# Substitutions in a minibinder against an Acidithiobacillus DUF3293 protein

The target was a DUF3293 domain-containing protein from Acidithiobacillus.

Target sequence: MPKQRRPLLAMSLQEKPVSVSASYVAIWSNGRFRIKHPSLYSLFFDRLDRAYRESHYWIPGRYDFRIGGPAYGVLGVIITAWNPRSVPLSPWKNHLRQHQLIRTLRRAGYSYWRARCGRDDWWEESVLVHDMGMSAAYALAQQFAQQAFVYLDKRRVWLVYTHQQ

Starting binder sequence: MSEKDLSPETRELLKAIQKSLAEFFKEGKESKEPIAVLIPVPKEDAEKLVKLLEDFQKKQGKESVKFEVFD

Backbone model:
Amino acid sequence: MPKQRRPLLAMSLQEKPVSVSASYVAIWSNGRFRIKHPSLYSLFFDRLDRAYRESHYWIPGRYDFRIGGPAYGVLGVIITAWNPRSVPLSPWKNHLRQHQLIRTLRRAGYSYWRARCGRDDWWEESVLVHDMGMSAAYALAQQFAQQAFVYLDKRRVWLVYTHQQ
Amino acid sequence: MSEKDLSPETRELLKAIQKSLAEFFKEGKESKEPIAVLIPVPKEDAEKLVKLLEDFQKKQGKESVKFEVFD
Repeated sequence: MPKQRRPLLAMSLQEKPVSVSASYVAIWSNGRFRIKHPSLYSLFFDRLDRAYRESHYWIPGRYDFRIGGPAYGVLGVIITAWNPRSVPLSPWKNHLRQHQLIRTLRRAGYSYWRARCGRDDWWEESVLVHDMGMSAAYALAQQFAQQAFVYLDKRRVWLVYTHQQ
Repeated sequence: MSEKDLSPETRELLKAIQKSLAEFFKEGKESKEPIAVLIPVPKEDAEKLVKLLEDFQKKQGKESVKFEVFD
């Protein structure tokens, strides 16, 4: 019997810190940087970090991006709705979540390319969202309970963590 | 400028980041892997936090980490 999908927004909507309008601070560490703080992070991400860095991020017929590789002049964000909090869901639930992500992007007026991320024996659907800024990417990642997304700054492909331990 | 200019929540965050930066530099974990961490901060605190972190890194004799505010 498949488990009922729990809305991650409901779970992530515990009383947030006094969060009027927020800004975001990016810490571009050029190396694995972990913030050890009781209210931010409690989990160890070494295996997850390796999975992200070993993945290909394919835009069929156009690009094969890798973390740390060239961005080929592309500005944007690669993000998925699959496997919230890095917990595997059924293929049906993952495809439904990805459809919801695409609808969100269309309603917000973003241009995008469909993408795939993974390696030899598995892959996930993903999307490259053109010209998406870091604040919007963070909000979108939170909405779909994603712990990281990929940022392309025209030159390099960055791995950006939204919650890190 | 002083950490007293930050809200209590942001002051706590500053201390945690400073500790993590010190450990990062001491352990020599600088690499060429483009990794970033993105943290929500109240608008009134964001630029102040960045300045304090830049000053801290300078006191550590380092310049390899960049800090940037996004709205």

All structures and binding outcomes described here were computed, and none was measured.

## Trial 1: S31G

S to G at position 31, in a binder loop, outperformed the starting design in silico. The serine side chain had hydrogen bonded to the backbone of target N30. Glycine engaged N30 through its own backbone, and binder E33 came to rest against target R32. Glycine's conformational freedom may have let the loop settle more comfortably. This design became the reference.

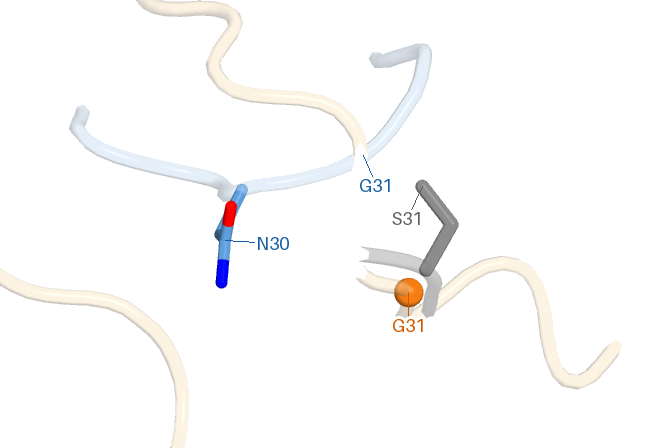
S31G near target N30 and G31, with the old side chain in gray, the new one in orange and target residues in blue. These views use one predicted model apiece and draw its polar contacts as dashes; the text counts only contacts that most of the models share.

## Trial 2: E68Q

E to Q at position 68, on the binder's second strand, was predicted to weaken binding. Both residues paired through the backbone with target A26 and hydrogen bonded to target W28, so the contacts did not explain the decline. The negative charge may have mattered. The reference kept E68.

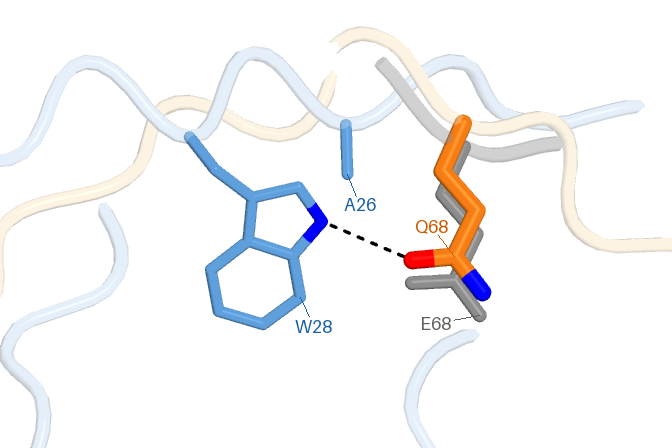
E68Q with target A26 and W28.

## Trial 3: V65D

Changing V to D at position 65 was predicted to be very harmful. The valine, just before the binder's second strand, had lain against target S29. With aspartate, the binder could not be placed reliably on the target. A carboxylate is costly to remove from water and may have disrupted local packing or the binder's fold. The substitution was dropped.

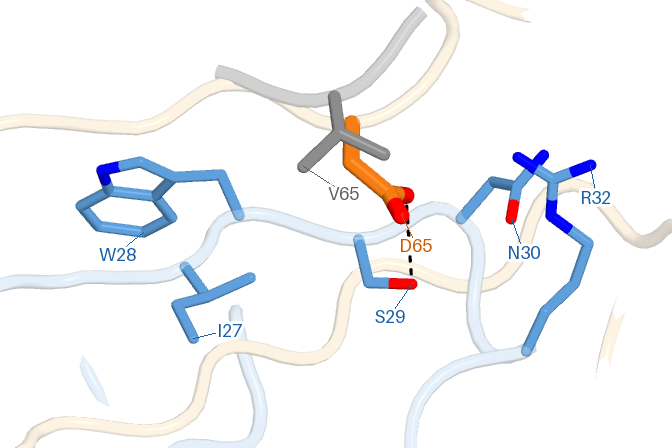
V65D with target I27, W28, S29, N30 and R32.

## Trial 4: E12F, E30R and P42F

This trial combined E to F at position 12, E to R at position 30 and P to F at position 42, and it greatly underperformed the reference in silico. All three sites were peripheral. Position 12 only grazed target H37 before and after, position 30 lost a faint contact with target N30, and position 42 stayed marginally near target S23. However, binder G31 lost its hydrogen bonds to N30. The neighboring charge reversal may have unsettled that loop, but it was not tested alone. None of the three was kept.

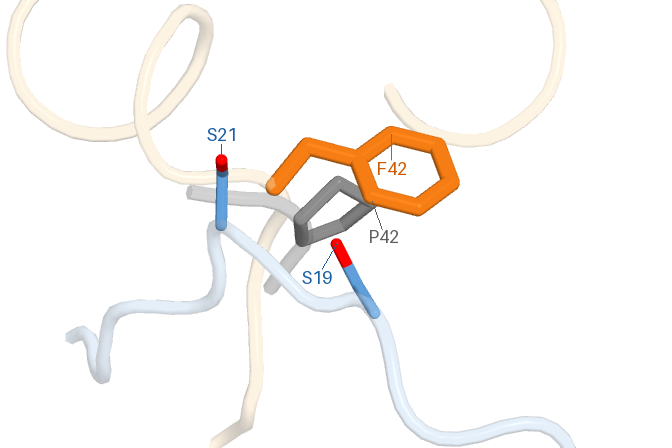
P42F with target S19 and S21.

## Trial 5: L21F, G31H and I39Y

With L to F at position 21, G to H at position 31 and I to Y at position 39, the design was predicted to bind much worse. Binder F21 still met target F33, but H31 lacked glycine's hydrogen bonds to target N30. On the first strand, Y39 reached beyond target I35 to I27 and Y161. The binder shifted, and its P34 lost contact with target W158 and L159. The added bulk may have displaced the strand rather than filled a cavity. The reference was unchanged.

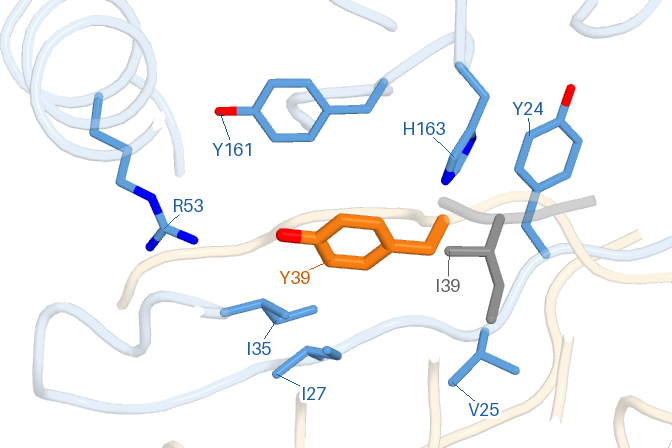
I39Y with target residues including V25, I27, I35 and Y161.

## Trial 6: F24L, L38R and A46G

F to L at position 24, L to R at position 38 and A to G at position 46 were together predicted to weaken binding severely, and no dependable complex emerged. Binder F24 had covered target S29, G31, R32 and F33, while A46 had hardly reached the target. Binder L38 had filled a hydrophobic patch formed by target Y24, A26, M134, Y138, F149 and V160. Burying arginine there was a plausible cause, although the smaller residue at 24 or a helix-weakening glycine at 46 could have contributed. The set was discarded.

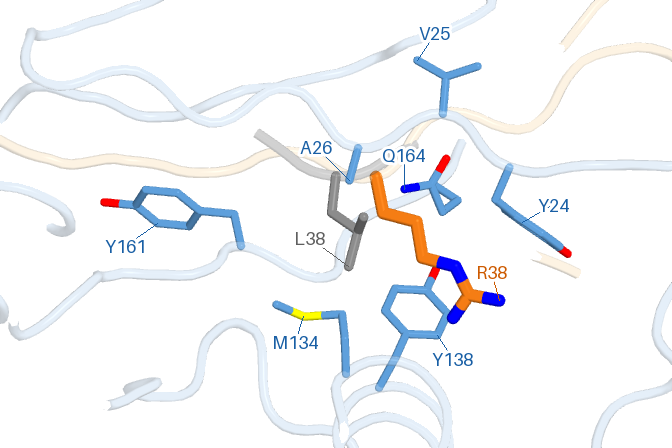
L38R with target residues including Y24, A26, M134 and Y138.

## Trial 7: L13N, P34S and F70A

The combination of L to N at position 13, P to S at position 34 and F to A at position 70 was predicted to be harmful. Binder N13 lost leucine's light contact with target H37 and L40. Binder S34 stayed against target R156 and W158 but left I67 and G68. Binder A70 kept its backbone bond to target Y24 but gave up the ring's packing against A26, W28 and M134. Each change removed nonpolar surface, which may have accounted for the decline. None was carried forward.

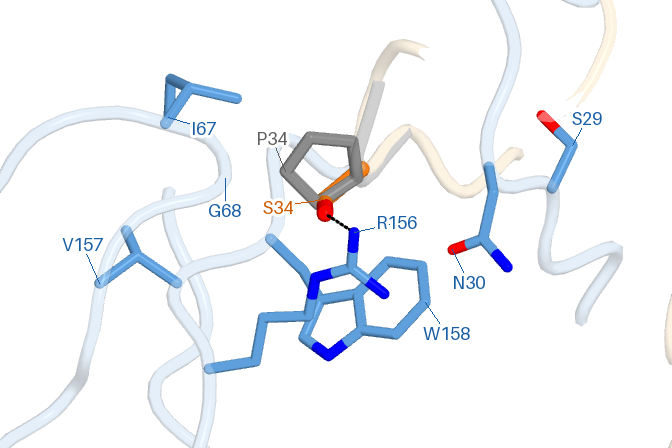
P34S with target residues including I67, G68, R156 and W158.

## Trial 8: A36L, I39V and E68N

A design carrying A to L at position 36, I to V at position 39 and E to N at position 68 underperformed by a wide margin in silico. Binder L36 touched more of the target, including A26 and M134, but lost alanine's backbone bond to Y161. The bond between binder P34 and target L159 also disappeared, suggesting that leucine had pried the strands apart. Binder V39 traded target I35 for L40, and N68 retained glutamate's hydrogen bonds. The individual effects could not be separated, and the reference stood.

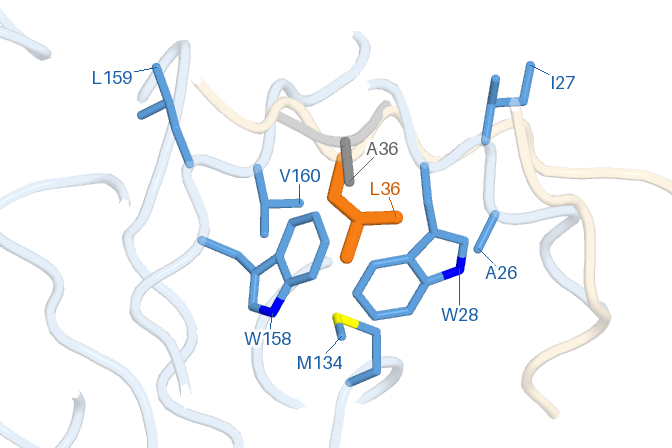
A36L with target residues including A26, W28, M134 and V160.

## Trial 9: P34H

P to H at position 34, just before the binder's first strand, was predicted to worsen binding. Histidine kept the contacts with target G68, R156, W158 and L159 but, like serine, missed I67. Binder G31 and I35 also lost hydrogen bonds to target N30. Proline's compact, rigid ring probably both suited this site and held the loop in shape, and it was retained.

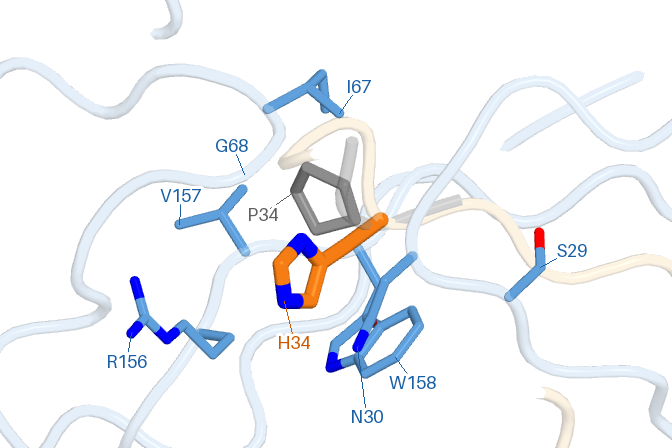
P34H with target residues including N30, I67, G68 and W158.

## Trial 10: E9Q, K66E and D71T

E to Q at position 9, K to E at position 66 and D to T at position 71 were jointly predicted to be very harmful. Position 9 made no consistent contact in either form, and binder E66 preserved lysine's packing and backbone pairing with target W28. At the binder's C-terminus, T71 lost the hydrogen bonds that aspartate had made to target S23 and S135. That loss, or the new negative charge close to binder E68, might have been responsible. All three were set aside.

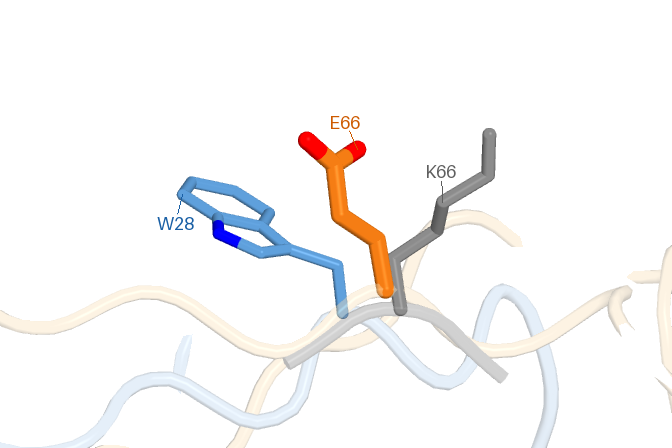
K66E with target W28.

## Trial 11: E12I, G31H and P34Y

Introducing E to I at position 12, G to H at position 31 and P to Y at position 34 gave a design predicted to bind far worse. Binder I12 had no consistent target partner. Binder H31 again failed to hydrogen bond to target N30, and Y34, like the other proline replacements, lost target I67. Backbone bonds from binder E33 and I35 were rearranged or lost, suggesting that the loop depended on its glycine and proline for its shape. The reference did not change.

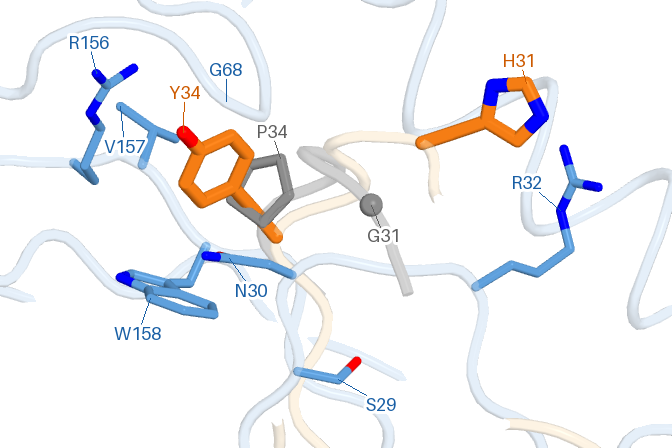
P34Y and G31H with target residues including N30, G68, R156 and W158.

## Trial 12: S20G, I39G and V65P

S to G at position 20, I to G at position 39 and V to P at position 65 together underperformed badly in silico, and the binder docked in a different way. Binder S20 had hydrogen bonded to the backbone of target R34 and K36, whereas G20 lay loosely near target Y41, F44 and F45. Binder G39 abandoned its pairing with target V25 and bonded to H163, and P65 moved from target S29 to S23, Y24 and V25. Glycine tends to destabilize helices and strands, and proline cannot donate a backbone hydrogen bond, so any of the three could have undermined the original arrangement. None was adopted.

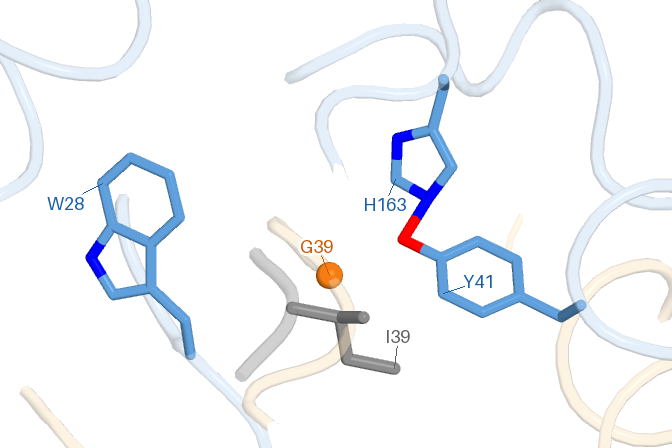
I39G with target W28, Y41 and H163, with the old binder laid onto the new pose.

## Trial 13: A36Y

On its own, A to Y at position 36 was predicted to weaken binding sharply. Tyrosine reached target G68, R156 and W158 and hydrogen bonded to R156, but the binder shifted. As with leucine here, the backbone bonds from position 36 to target Y161 and from binder P34 to target L159 were lost. The site appeared to have room for only a small side chain, and extra contacts did not make up for disturbed strand pairing. Alanine stayed.

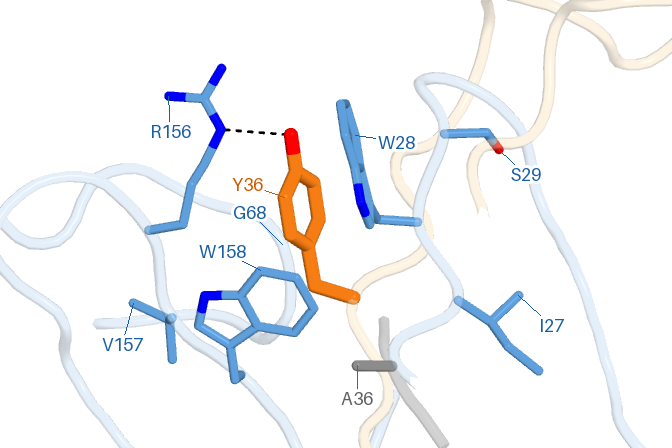
A36Y with target residues including W28, G68, R156 and W158.

## Trial 14: K43M

Substituting K to M at position 43, in the binder's second helix, was predicted to be harmful. Methionine kept the backbone bond to target S21 and added packing against it, while binder I39 lost contact with target I35. These small changes offered no clear explanation, though lysine may simply have suited the edge of the interface better. It remained in the reference.

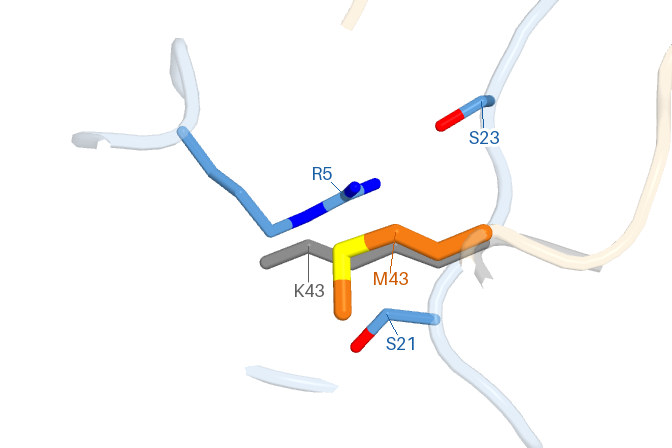
K43M with target R5, S21 and S23.

## Trial 15: E33D

E to D at position 33, in the binder loop, was predicted to strengthen binding. Aspartate kept the backbone bond to target G31 but lost glutamate's packing against target R32 and its salt bridge with R53. Elsewhere, binder E23 gained contact with target K36. The contacts did not readily explain the gain, although aspartate often suits tight turns. This design became the new reference.

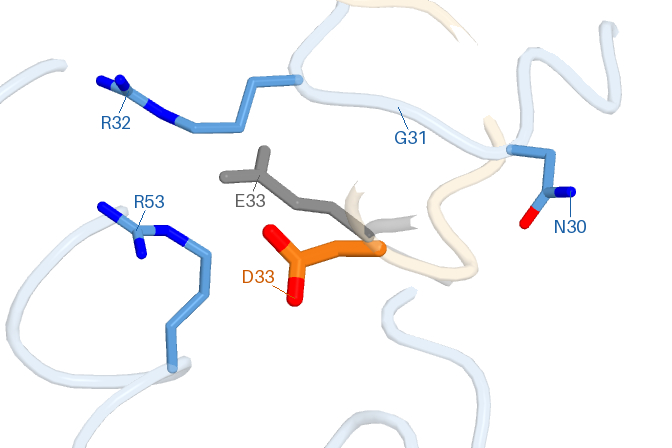
E33D with target N30, G31, R32 and R53.

## Trial 16: F24Y, I35T and I39V

F to Y at position 24, I to T at position 35 and I to V at position 39 together outperformed the reference in silico. Binder Y24 preserved the ring's packing and added a hydrogen bond to the backbone of target G31. Binder T35 bonded to that backbone and to target R53 while still resting against Y161, and D33 formed a salt bridge with target R32. Binder V39 kept its pairing with target V25 but shed contacts with I27, I35 and H163.

The new hydroxyls plausibly satisfied polar groups that had faced nonpolar side chains. No substitution could be credited alone, and V39 had also appeared in the unfavorable trial 8. All three entered the reference.

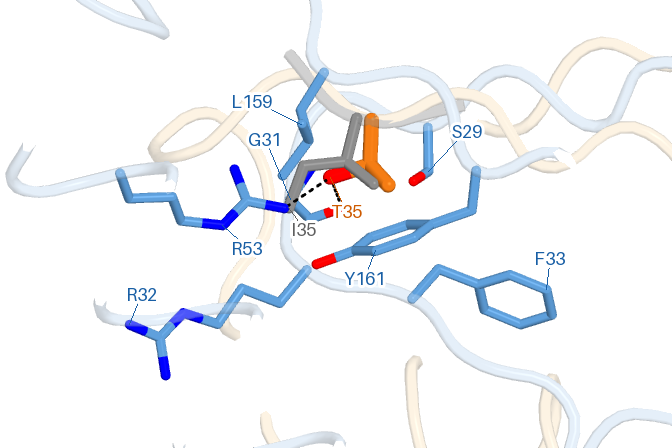
I35T with target residues including S29, G31, R53 and Y161.

## Trial 17: V69A

V to A at position 69, on the binder's second strand, was predicted to be harmless, with essentially no change in binding. Valine had only brushed target S23, Y24 and V25, and alanine brushed Y24 alone, so this side chain seemed to contribute little to the interface. The reference kept valine.

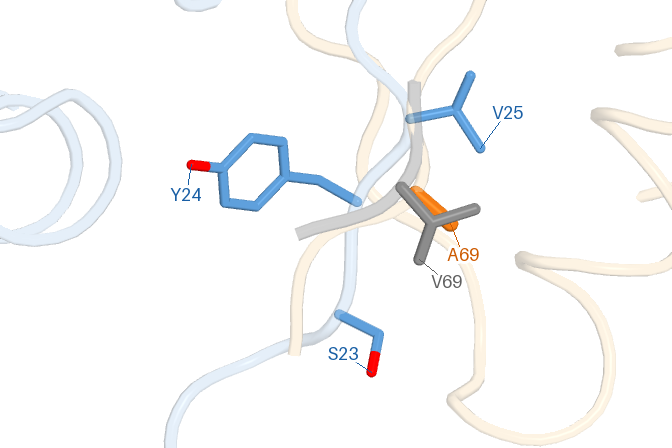
V69A with target S23, Y24 and V25.

## The best design and what the predictions favored

The best design came from trial 16 and carried F24Y, S31G, E33D, I35T and I39V. It was predicted to bind far better than the starting design, with a confidently modelled interface.

Final binder sequence: MSEKDLSPETRELLKAIQKSLAEYFKEGKEGKDPTAVLVPVPKEDAEKLVKLLEDFQKKQGKESVKFEVFD

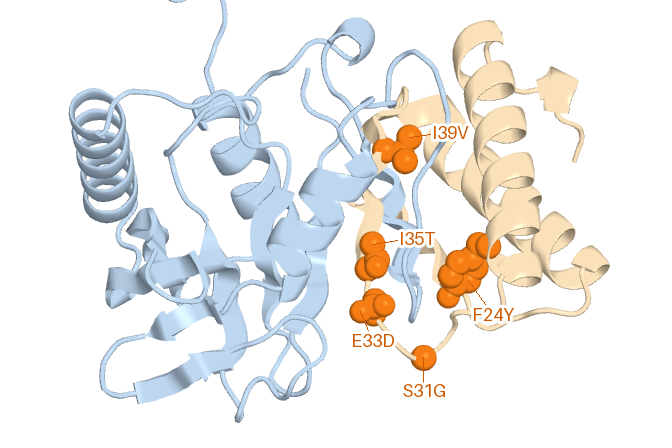
The final complex, with the target in pale blue, the binder in pale orange and side chains that differ from the start as orange spheres.

The predictions favored a binder that preserved close backbone pairing. Binder residues 34 to 41 ran between target segments S23 to S29 and L159 to Y161, while binder residues 66, 68 and 70 paired with target W28, A26 and Y24. Within this framework, the preferred side chains were proline at 34, a small alanine at 36 and glutamate at 68. The best design also kept hydrophobic L38 and F70 near target A26 and M134, and valine or isoleucine fitted at 39, though these three positions were only varied alongside others.

Around target N30, G31, R32 and R53, the predictions favored glycine at binder position 31 and aspartate at 33, which bridged both arginines in the final model. Hydroxyl-bearing Y24 and T35 were favored as part of a combined change. On the binder's first helix, I17 and L21 supplied nonpolar contact with target I27, I35 and F33, while S20 and E23 provided polar partners for target K36.

The clearest changes to avoid were bulk at 36, aspartate at 65 and loss of the proline at 34. Glutamine at 68 and methionine at 43 were also disfavored. Combined substitutions further cautioned against histidine at 31, arginine at 38 and tyrosine or glycine at 39. Overall, the predictions favored an undisturbed strand and loop geometry over larger side chains that merely touched more of the target.